The starting design is a nanobody of 124 residues, modelled against the regulatory subunit of a cation:proton antiporter from Staphylococcus delphini, or possibly one domain of it.

Target sequence: MRKQMLVDWIKVGQLSPLKDMNIEQAEHRVPNGVNIVGISRGSDIIPKPDSSERIHEGDILLVIGYNDAVSEFEAVCRPQG

Starting nanobody: QVQLQESGGGLVQAGGSLRLSCAASGRTDGLKVMGWFRQAPGKEREFVAAVTLQRGSTYYADSVKGRFTISRDNAKNTVFLQMNSLKPEDTAVYYCAGFVITLEGGEYNVYMYWGKGTQVTVSS

This is the structural model for those sequences.
């Protein structure tokens, strides 16, 4: 079985528990973790955000991790109002 | 180490269309995302559109959603920006961007590479 590292854009929904977490907290929210390697916020992209950067509703996160972790992280982000 | 070459810019009437291309070459291992930014005179460079090369997931700035479409070809190292219903406000230099992600000392690092840009001018 071949593990594959994925990179994907994931939008933080209005009801996501991730809003107001910092990067470190968010990266460990799912088993095996993910890495948040960028944030798209409004007209800006913040590459390699600092671990203390807080996640806002509506952010689009550039995430890297193995298939399972990325899928679980997307599910955590998805809740919308 | 990644070189990005844009093409397809030009002058077009409002309401018209253009298709931009960007080819990546060089050391493209680790190249995971490609996209487009633009910069109008006197304004900061702003995000336009991006696509992930593995899954083909797309993301658009609100200002272009519904009018612009980003796509990739089968080689995964070339992306296109189809720009429809162009407005004078779309006038800018359009830059191709590539995101290379590496694992260094147990941490991921993101390096952004930029093309030289291609001018798009939309006349009213």
């Amino acid at each position: 079985m071949r593990k594959q590292m994925l990179v994907d854009w994931i939008k933080v929904g209005q009801l996501s528990p991730l809003k107001d977490m910092n990067i470190e907290q968010a990266e460990h929210r799912v088993p095996n973790g993910v890495n948040i390697v960028g944030i798209s916020r409004g007209s800006d992209i913040i590459p390699k955000p600092d671990s203390s950067e807080r996640i806002h509703e509506g952010d689009i996160l550039l995430v890297i991790g193995y298939n399972d972790a990325v899928s679980e992280f997307e599910a955590v982000c998805r809740p919308q109002g | 180490q990644v070189q990005l070459q844009e093409s397809g810019g030009g002058l077009v009437q409002a309401g018209g269309s253009l298709r931009l291309s960007c080819a990546a070459s060089g050391r493209t291992d680790g190249l995971k995302v490609m996209g487009w930014f633009r910069q109008a005179p006197g304004k900061e460079r702003e995000f336009v559109a991006a696509v992930t090369l593995q899954r083909g997931s797309t993301y658009y700035a609100d200002s272009v959603k519904g009018r612009f479409t980003i796509s990739r070809d089968n080689a995964k190292n070339t992306v296109f920006l189809q720009m429809n219903s162009l407005k004078p406000e779309d006038t800018a230099v359009y830059y191709c961007a590539g995101f290379v992600i590496t694992l260094e000392g147990g941490e991921y690092n993101v390096y952004m590479y930029w093309g030289k840009g291609t001018q798009v001018t939309v006349s009213s």

Numbering runs sequentially along each chain, with no antibody scheme. The nanobody sits mainly on the target's strands. Its CDR2 loop lies along target residues Met5 to Trp9, CDR1 touches Val7, Trp9 and Leu62, and CDR3 reaches Asn35, Val37, Pro47, Lys48 and Ile64. Framework residues Phe37 and Phe47 rest on the target's Ile45.

All structures and outcomes here are computed, not measured, with each effect found by comparing how predicted interfaces score. Every trial edits the working design, the best nanobody so far.

## Positions 57 and 108

What does Ser57Asp + Tyr108Ile do? The pair is predicted to impair binding. In the starting design, Ser57 hydrogen-bonds to the target's Asp8, and Tyr108 lies against its Met5, Asn35 and Ile64. The edited nanobody cannot be placed reliably, so its contacts are unknown and neither edit can be singled out.

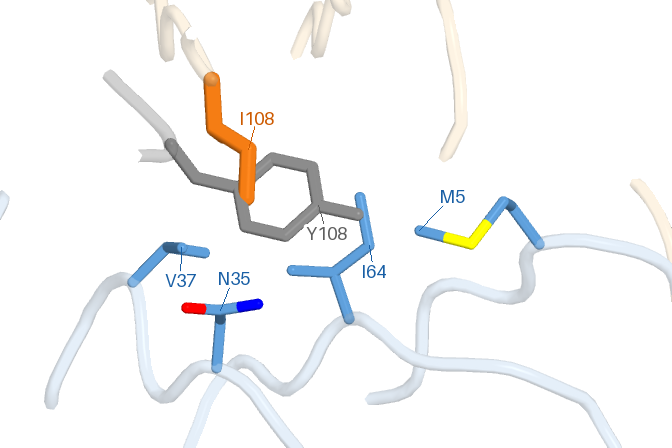
Tyr108Ile near target Met5, Asn35, Val37 and Ile64, with the old side chain gray, the new one orange and the target's residues blue. Dashes in these pictures mark polar contacts in a single prediction; some don't hold up in repeat predictions, and the text doesn't count them.

## Position 57

How does Ser57Asp fare alone? It scores below the working design, and the placement is again uncertain. A hydroxyl that bonds to the target's Asp8 becomes a carboxylate, so repulsion between like charges is a plausible cause. Ser57 stays.

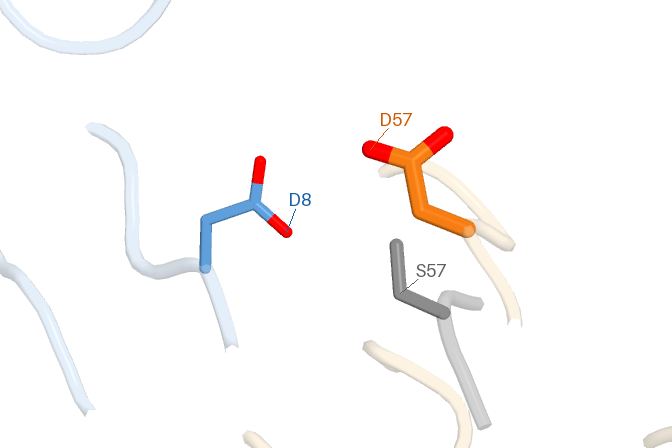
Ser57Asp beside target Asp8.

## Positions 108 and 109

What comes of Tyr108Phe + Asn109Asp? Computed binding stays about level. Phe108 covers the target's Met5, Asn35 and Ile64 just as tyrosine does, which suggests the ring matters more than the hydroxyl. Asp109 turns a hydrogen bond with the target's Lys48 into a salt bridge, but the pair brings no net gain and is not kept.

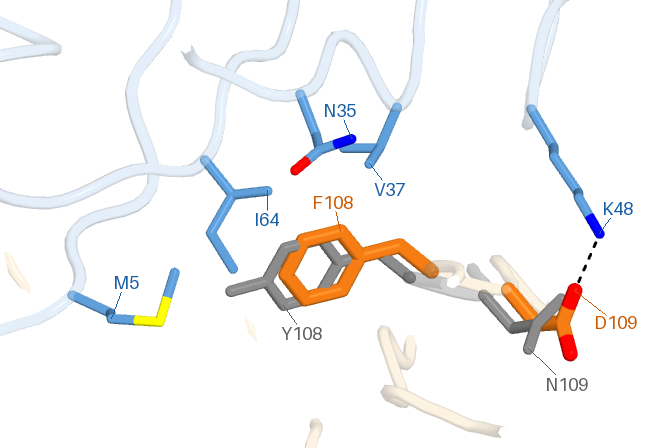
Tyr108Phe + Asn109Asp with target Met5, Asn35, Val37, Lys48 and Ile64.

## Position 59

What happens with Tyr59His in CDR2? The modelled interaction gets much stronger. Histidine keeps tyrosine's contacts with the target's Trp9 and Ile60, and also touches and hydrogen-bonds to Ser40, while the nanobody's Val33 leaves Trp9. A compact ring with polar nitrogens may fit this partly oily, partly polar spot better. His59 joins the working design.

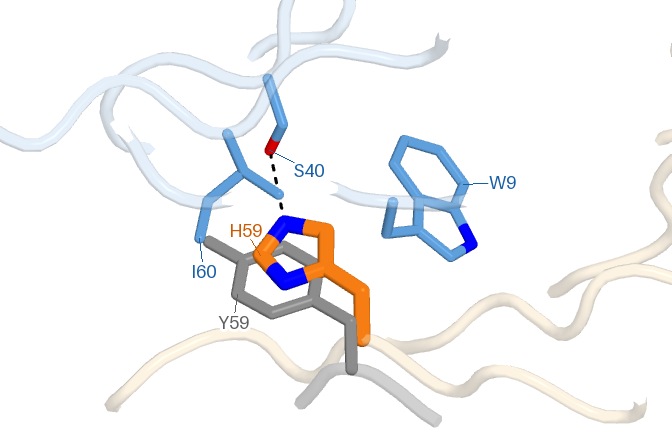
Tyr59His with target Trp9, Ser40 and Ile60.

## Position 50

How does Ala50Ser compare? It comes out behind in the prediction. Alanine rests against the target's Trp9, and serine keeps that contact while adding a hydrogen bond to it. Burying a hydroxyl beside the large ring may cost more in lost contact with water than the bond repays. Ala50 stays.

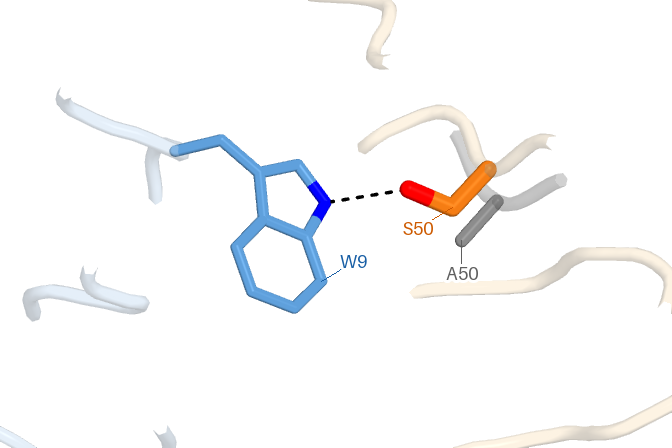
Ala50Ser beside target Trp9.

## Positions 99 and 109

What follows from Phe99Met + Asn109Gln in CDR3? Computed binding goes up. Phe99 touches the target's Ile45 and Leu62, whereas the flexible Met99 touches only Leu62. Gln109 gives up asparagine's hydrogen bond and merely grazes the target's Lys48, which now forms a salt bridge with the nanobody's Glu107. That charge pair may account for the gain, though neither edit can be credited separately. Both are carried forward.

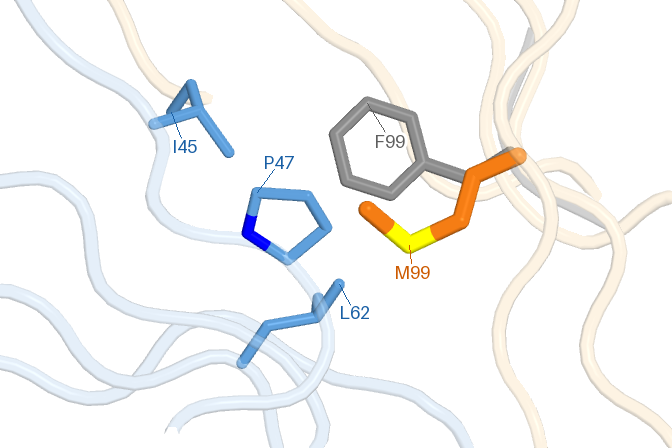
Phe99Met with target Ile45, Pro47 and Leu62.

## Positions 57 and 108

Where does Ser57Asn + Tyr108His land? It scores far below the working design. Ser57 here only brushes the target's Asp8 and Trp9, while Asn57 hydrogen-bonds to Asp8. His108 still touches the target's Ile64, but trades tyrosine's packing on Asn35 for a hydrogen bond and loses the backbone bond to Lys48. A smaller, more polar ring may cover this patch poorly, but either edit could be responsible. Neither is kept.

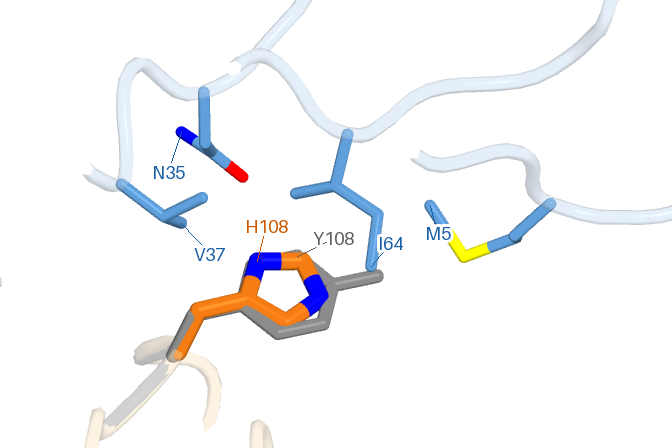
Tyr108His with target Met5, Asn35, Val37 and Ile64.

## Position 110

What is the effect of Val110Met? It is predicted to impair binding severely. Valine nestles against the target's Val37 and Lys48, and the longer methionine leaves Val37 for Pro47 while still touching Lys48. Nearby, the nanobody's Ile101 also loses Val37, and its Glu107 and Tyr108 lose their bonds to Lys48. The extra length seems to unsettle CDR3, despite new contacts such as Tyr108 with the target's Met5. Val110 stays.

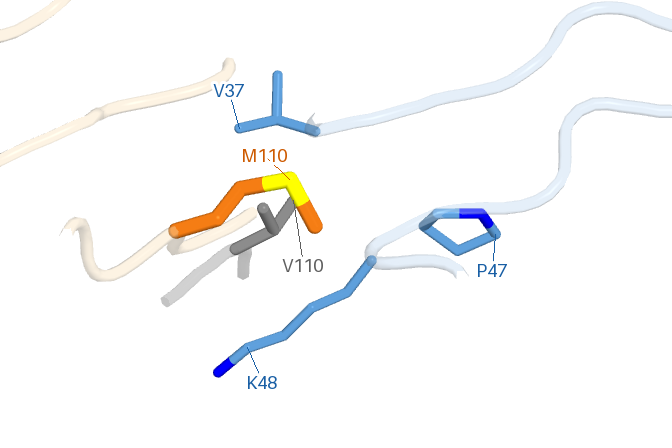
Val110Met with target Val37, Pro47 and Lys48.

## Position 52

What does Thr52Asn do in CDR2? The modelled interaction gets much weaker. Threonine packs against the target's Val7, whereas asparagine hydrogen-bonds to that residue's backbone and loses the packing. The nanobody's CDR3 also loses contacts with the target's Val37 and Lys48. A short, branched side chain probably seats better here, and Thr52 remains.

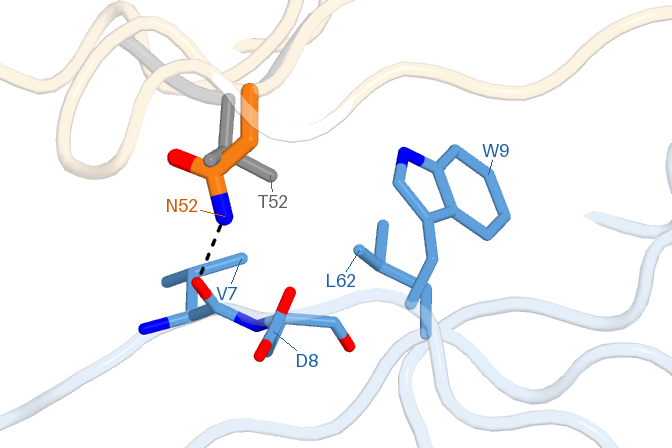
Thr52Asn with target Val7, Asp8, Trp9 and Leu62.

## Position 110

How does Val110Leu fare? Computed binding goes down sharply. Leucine touches the target's Val37 and Lys48 just as valine does, so its own contacts do not explain the drop. Elsewhere, the nanobody's Phe47 loses a backbone bond with the target's Ser43, Ile101 leaves Val37, and the Glu107 salt bridge breaks. Even one added carbon may shift the fit, and the edit is dropped.

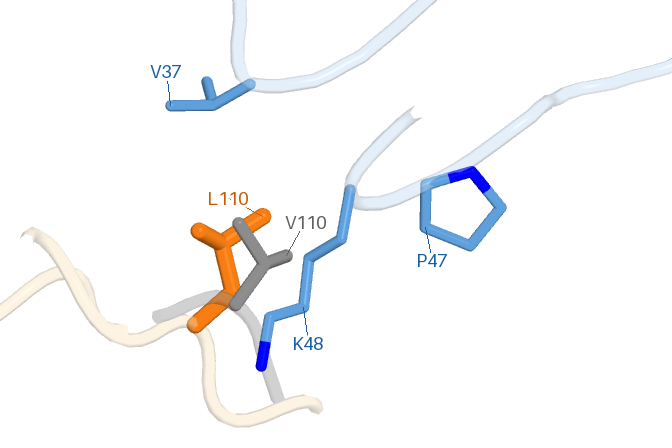
Val110Leu with target Val37, Pro47 and Lys48.

## Position 52

What about Thr52Val? It scores about the same as the working design. Valine has threonine's branched shape without the hydroxyl, keeps the packing on the target's Val7 and adds Trp9, while the nanobody's Ile101 leaves Val7. Set beside the asparagine result, this suggests that shape matters more than hydrogen bonding here. The working design keeps Thr52.

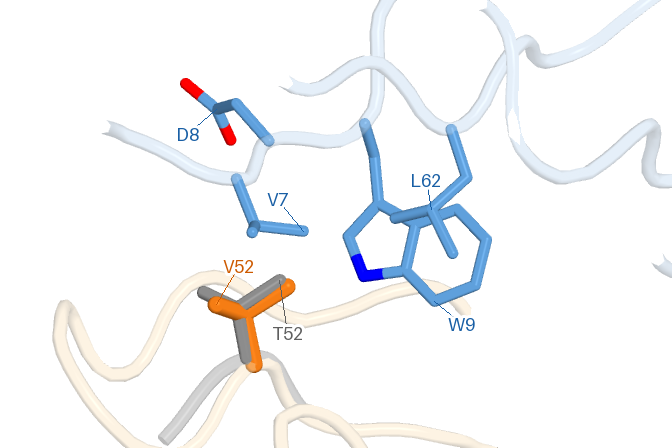
Thr52Val with target Val7, Asp8, Trp9 and Leu62.

## Position 59

How does His59Arg compare? It comes out far behind in the prediction. Arginine still lies against the target's Trp9 and Ile60 but loses histidine's packing and hydrogen bond with Ser40, and the nanobody's Glu107 lets go of the target's Lys48. A long, charged chain seems a poor substitute for a compact ring, even though the nanobody's Thr52 and Ser57 gain contacts. His59 stays.

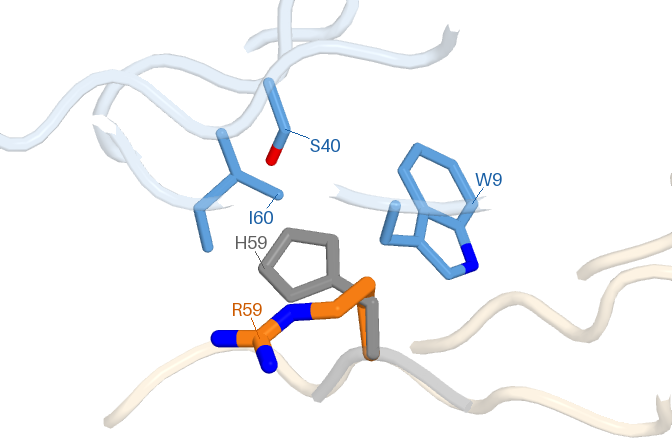
His59Arg with target Trp9, Ser40 and Ile60.

## Position 108

What does Tyr108Ile do alone? The modelled interaction gets weaker. Isoleucine keeps the contact with the target's Asn35, but loses tyrosine's reach to Ile64 and its backbone bond to Lys48. The nanobody's Glu107 salt bridge goes too. A broad aromatic ring probably spans this patch better than a short branched chain, so Tyr108 remains.

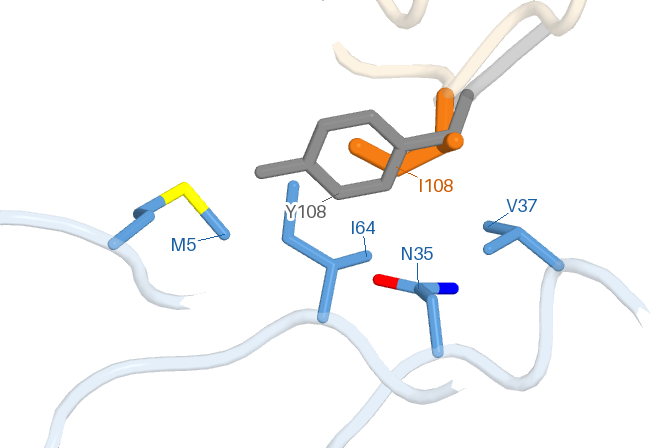
Tyr108Ile with target Met5, Asn35, Val37 and Ile64.

## Positions 55 and 107

What comes of Arg55Ser + Glu107Phe? Together they score below the working design. Arg55 rests on the target's Leu6 and pairs with Asp8, while Ser55 instead hydrogen-bonds to Asp8 and the Val7 backbone. Phe107 finds no lasting contact in place of the salt bridge to the target's Lys48, and the nanobody's Tyr108 loses its bond to that lysine. Losing the hold on Lys48 is a plausible cause, but the edits are not separated. Neither is kept.

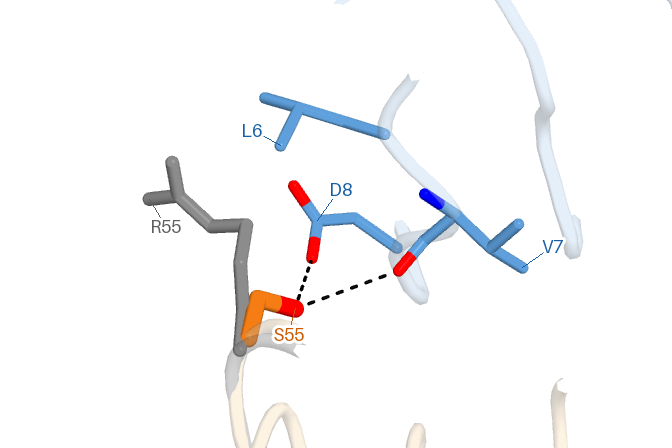
Arg55Ser with target Leu6, Val7 and Asp8.

## Position 55

What happens with Arg55Pro? It is predicted to improve binding. Proline gives up arginine's salt bridge with the target's Asp8 and packs against both Leu6 and Asp8. Around it, the nanobody's Gln54 gains a backbone-to-backbone bond with Val7, Ser57 bonds to Asp8, and Thr52 reaches Trp9, although Ile101 leaves Val7. Proline's rigid ring may hold CDR2 in a shape that matches this target strand. Pro55 enters the working design.

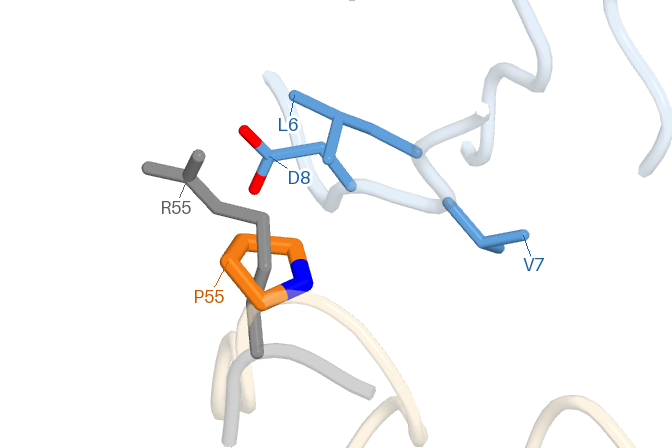
Arg55Pro with target Leu6, Val7 and Asp8.

## Position 59

How does the reversion His59Tyr fare? Computed binding goes down. Tyrosine now matches histidine's contacts with the target's Trp9, Ser40 and Ile60, including the hydrogen bond to Ser40, so that bond alone cannot explain the preference. The nanobody's Ser57 stops packing on Asp8 and changes how it bonds to Trp9, hinting that the larger ring nudges the loop. His59 is retained.

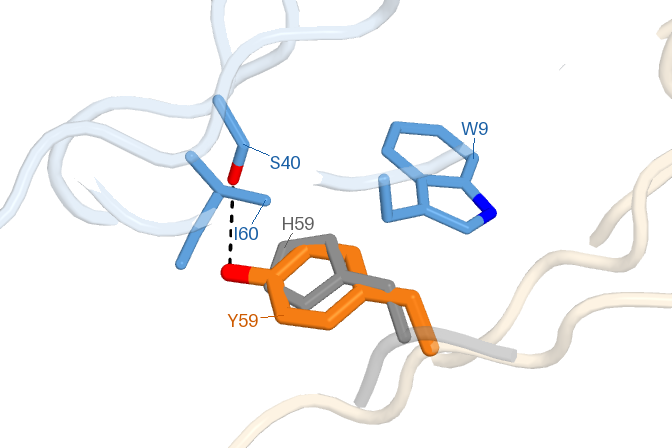
His59Tyr with target Trp9, Ser40 and Ile60.

## Positions 59 and 109

And His59Tyr + Gln109Asn together? The pair comes out behind in the prediction. Tyr59 again keeps histidine's contacts, with the same shift at the nanobody's Ser57. Asn109 hydrogen-bonds to the target's Lys48, which glutamine only skims, but this does not make up the loss seen with tyrosine alone. The working design is unchanged.

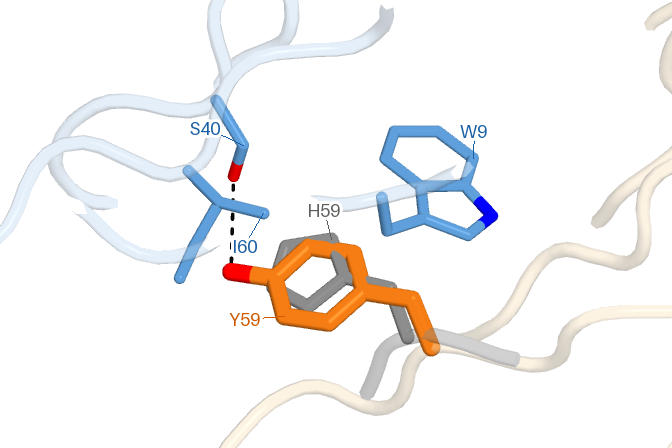
His59Tyr, from the paired trial, with target Trp9, Ser40 and Ile60.

## Position 110

What does Val110Phe do? It scores far below the working design. The ring keeps valine's contacts with the target's Val37 and Lys48 and adds Pro47. However, the nanobody's Ile101 moves from Val37 to Val7, and Glu107 loses Lys48. As with methionine and leucine, added bulk appears to displace neighbouring contacts. Val110 stays.

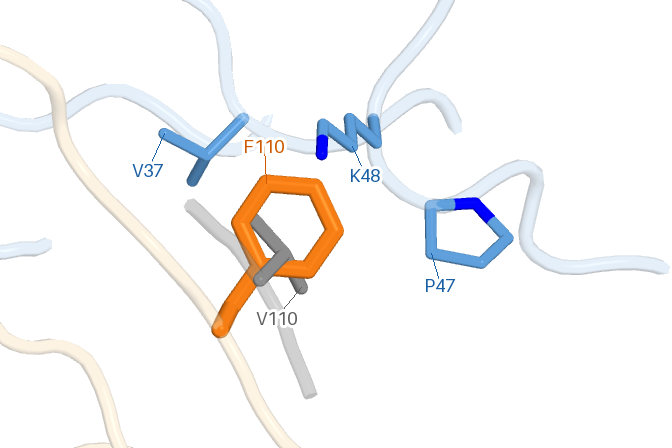
Val110Phe with target Val37, Pro47 and Lys48.

## The resulting design

The best design overall carries Arg55Pro + Tyr59His + Phe99Met + Asn109Gln. It scores far above the starting design, and its interface is predicted with confidence.

Final nanobody: QVQLQESGGGLVQAGGSLRLSCAASGRTDGLKVMGWFRQAPGKEREFVAAVTLQPGSTHYADSVKGRFTISRDNAKNTVFLQMNSLKPEDTAVYYCAGMVITLEGGEYQVYMYWGKGTQVTVSS

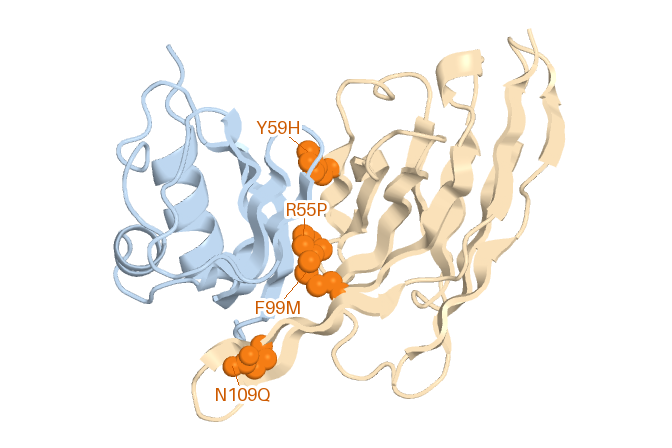
The whole final complex, with the target pale blue, the nanobody pale orange and the side chains that differ from the start as orange spheres.

## What the target wants

Along the target's Leu6 to Trp9, the predictions favor a closely fitted CDR2: nonpolar alanine at 50, branched threonine or valine at 52, proline at 55 and serine at 57, with the Gln54 backbone bonding to the target's Val7. At nanobody position 59, facing Trp9, Ser40 and Ile60, they prefer histidine to tyrosine or arginine.

In CDR3, they favor a large aromatic ring at 108 over the target's Asn35 and Ile64, and a small valine at 110 against Val37 and Lys48. Met99 and Gln109 are favored as a pair, and Glu107's salt bridge to Lys48 disappears in many lower-scoring designs. The nanobody's Lys32, Val33, Phe37, Phe47, Ile101 and Met112 supply further packing but are never edited, so their preferences are unknown.

The predictions argue against an acid at 57 facing the target's Asp8, against serine at 50 or asparagine at 52, and against extra bulk at 110. On this surface, an added hydrogen bond or salt bridge often brings no computed gain, and side chains that fit without displacing their neighbours tend to score best.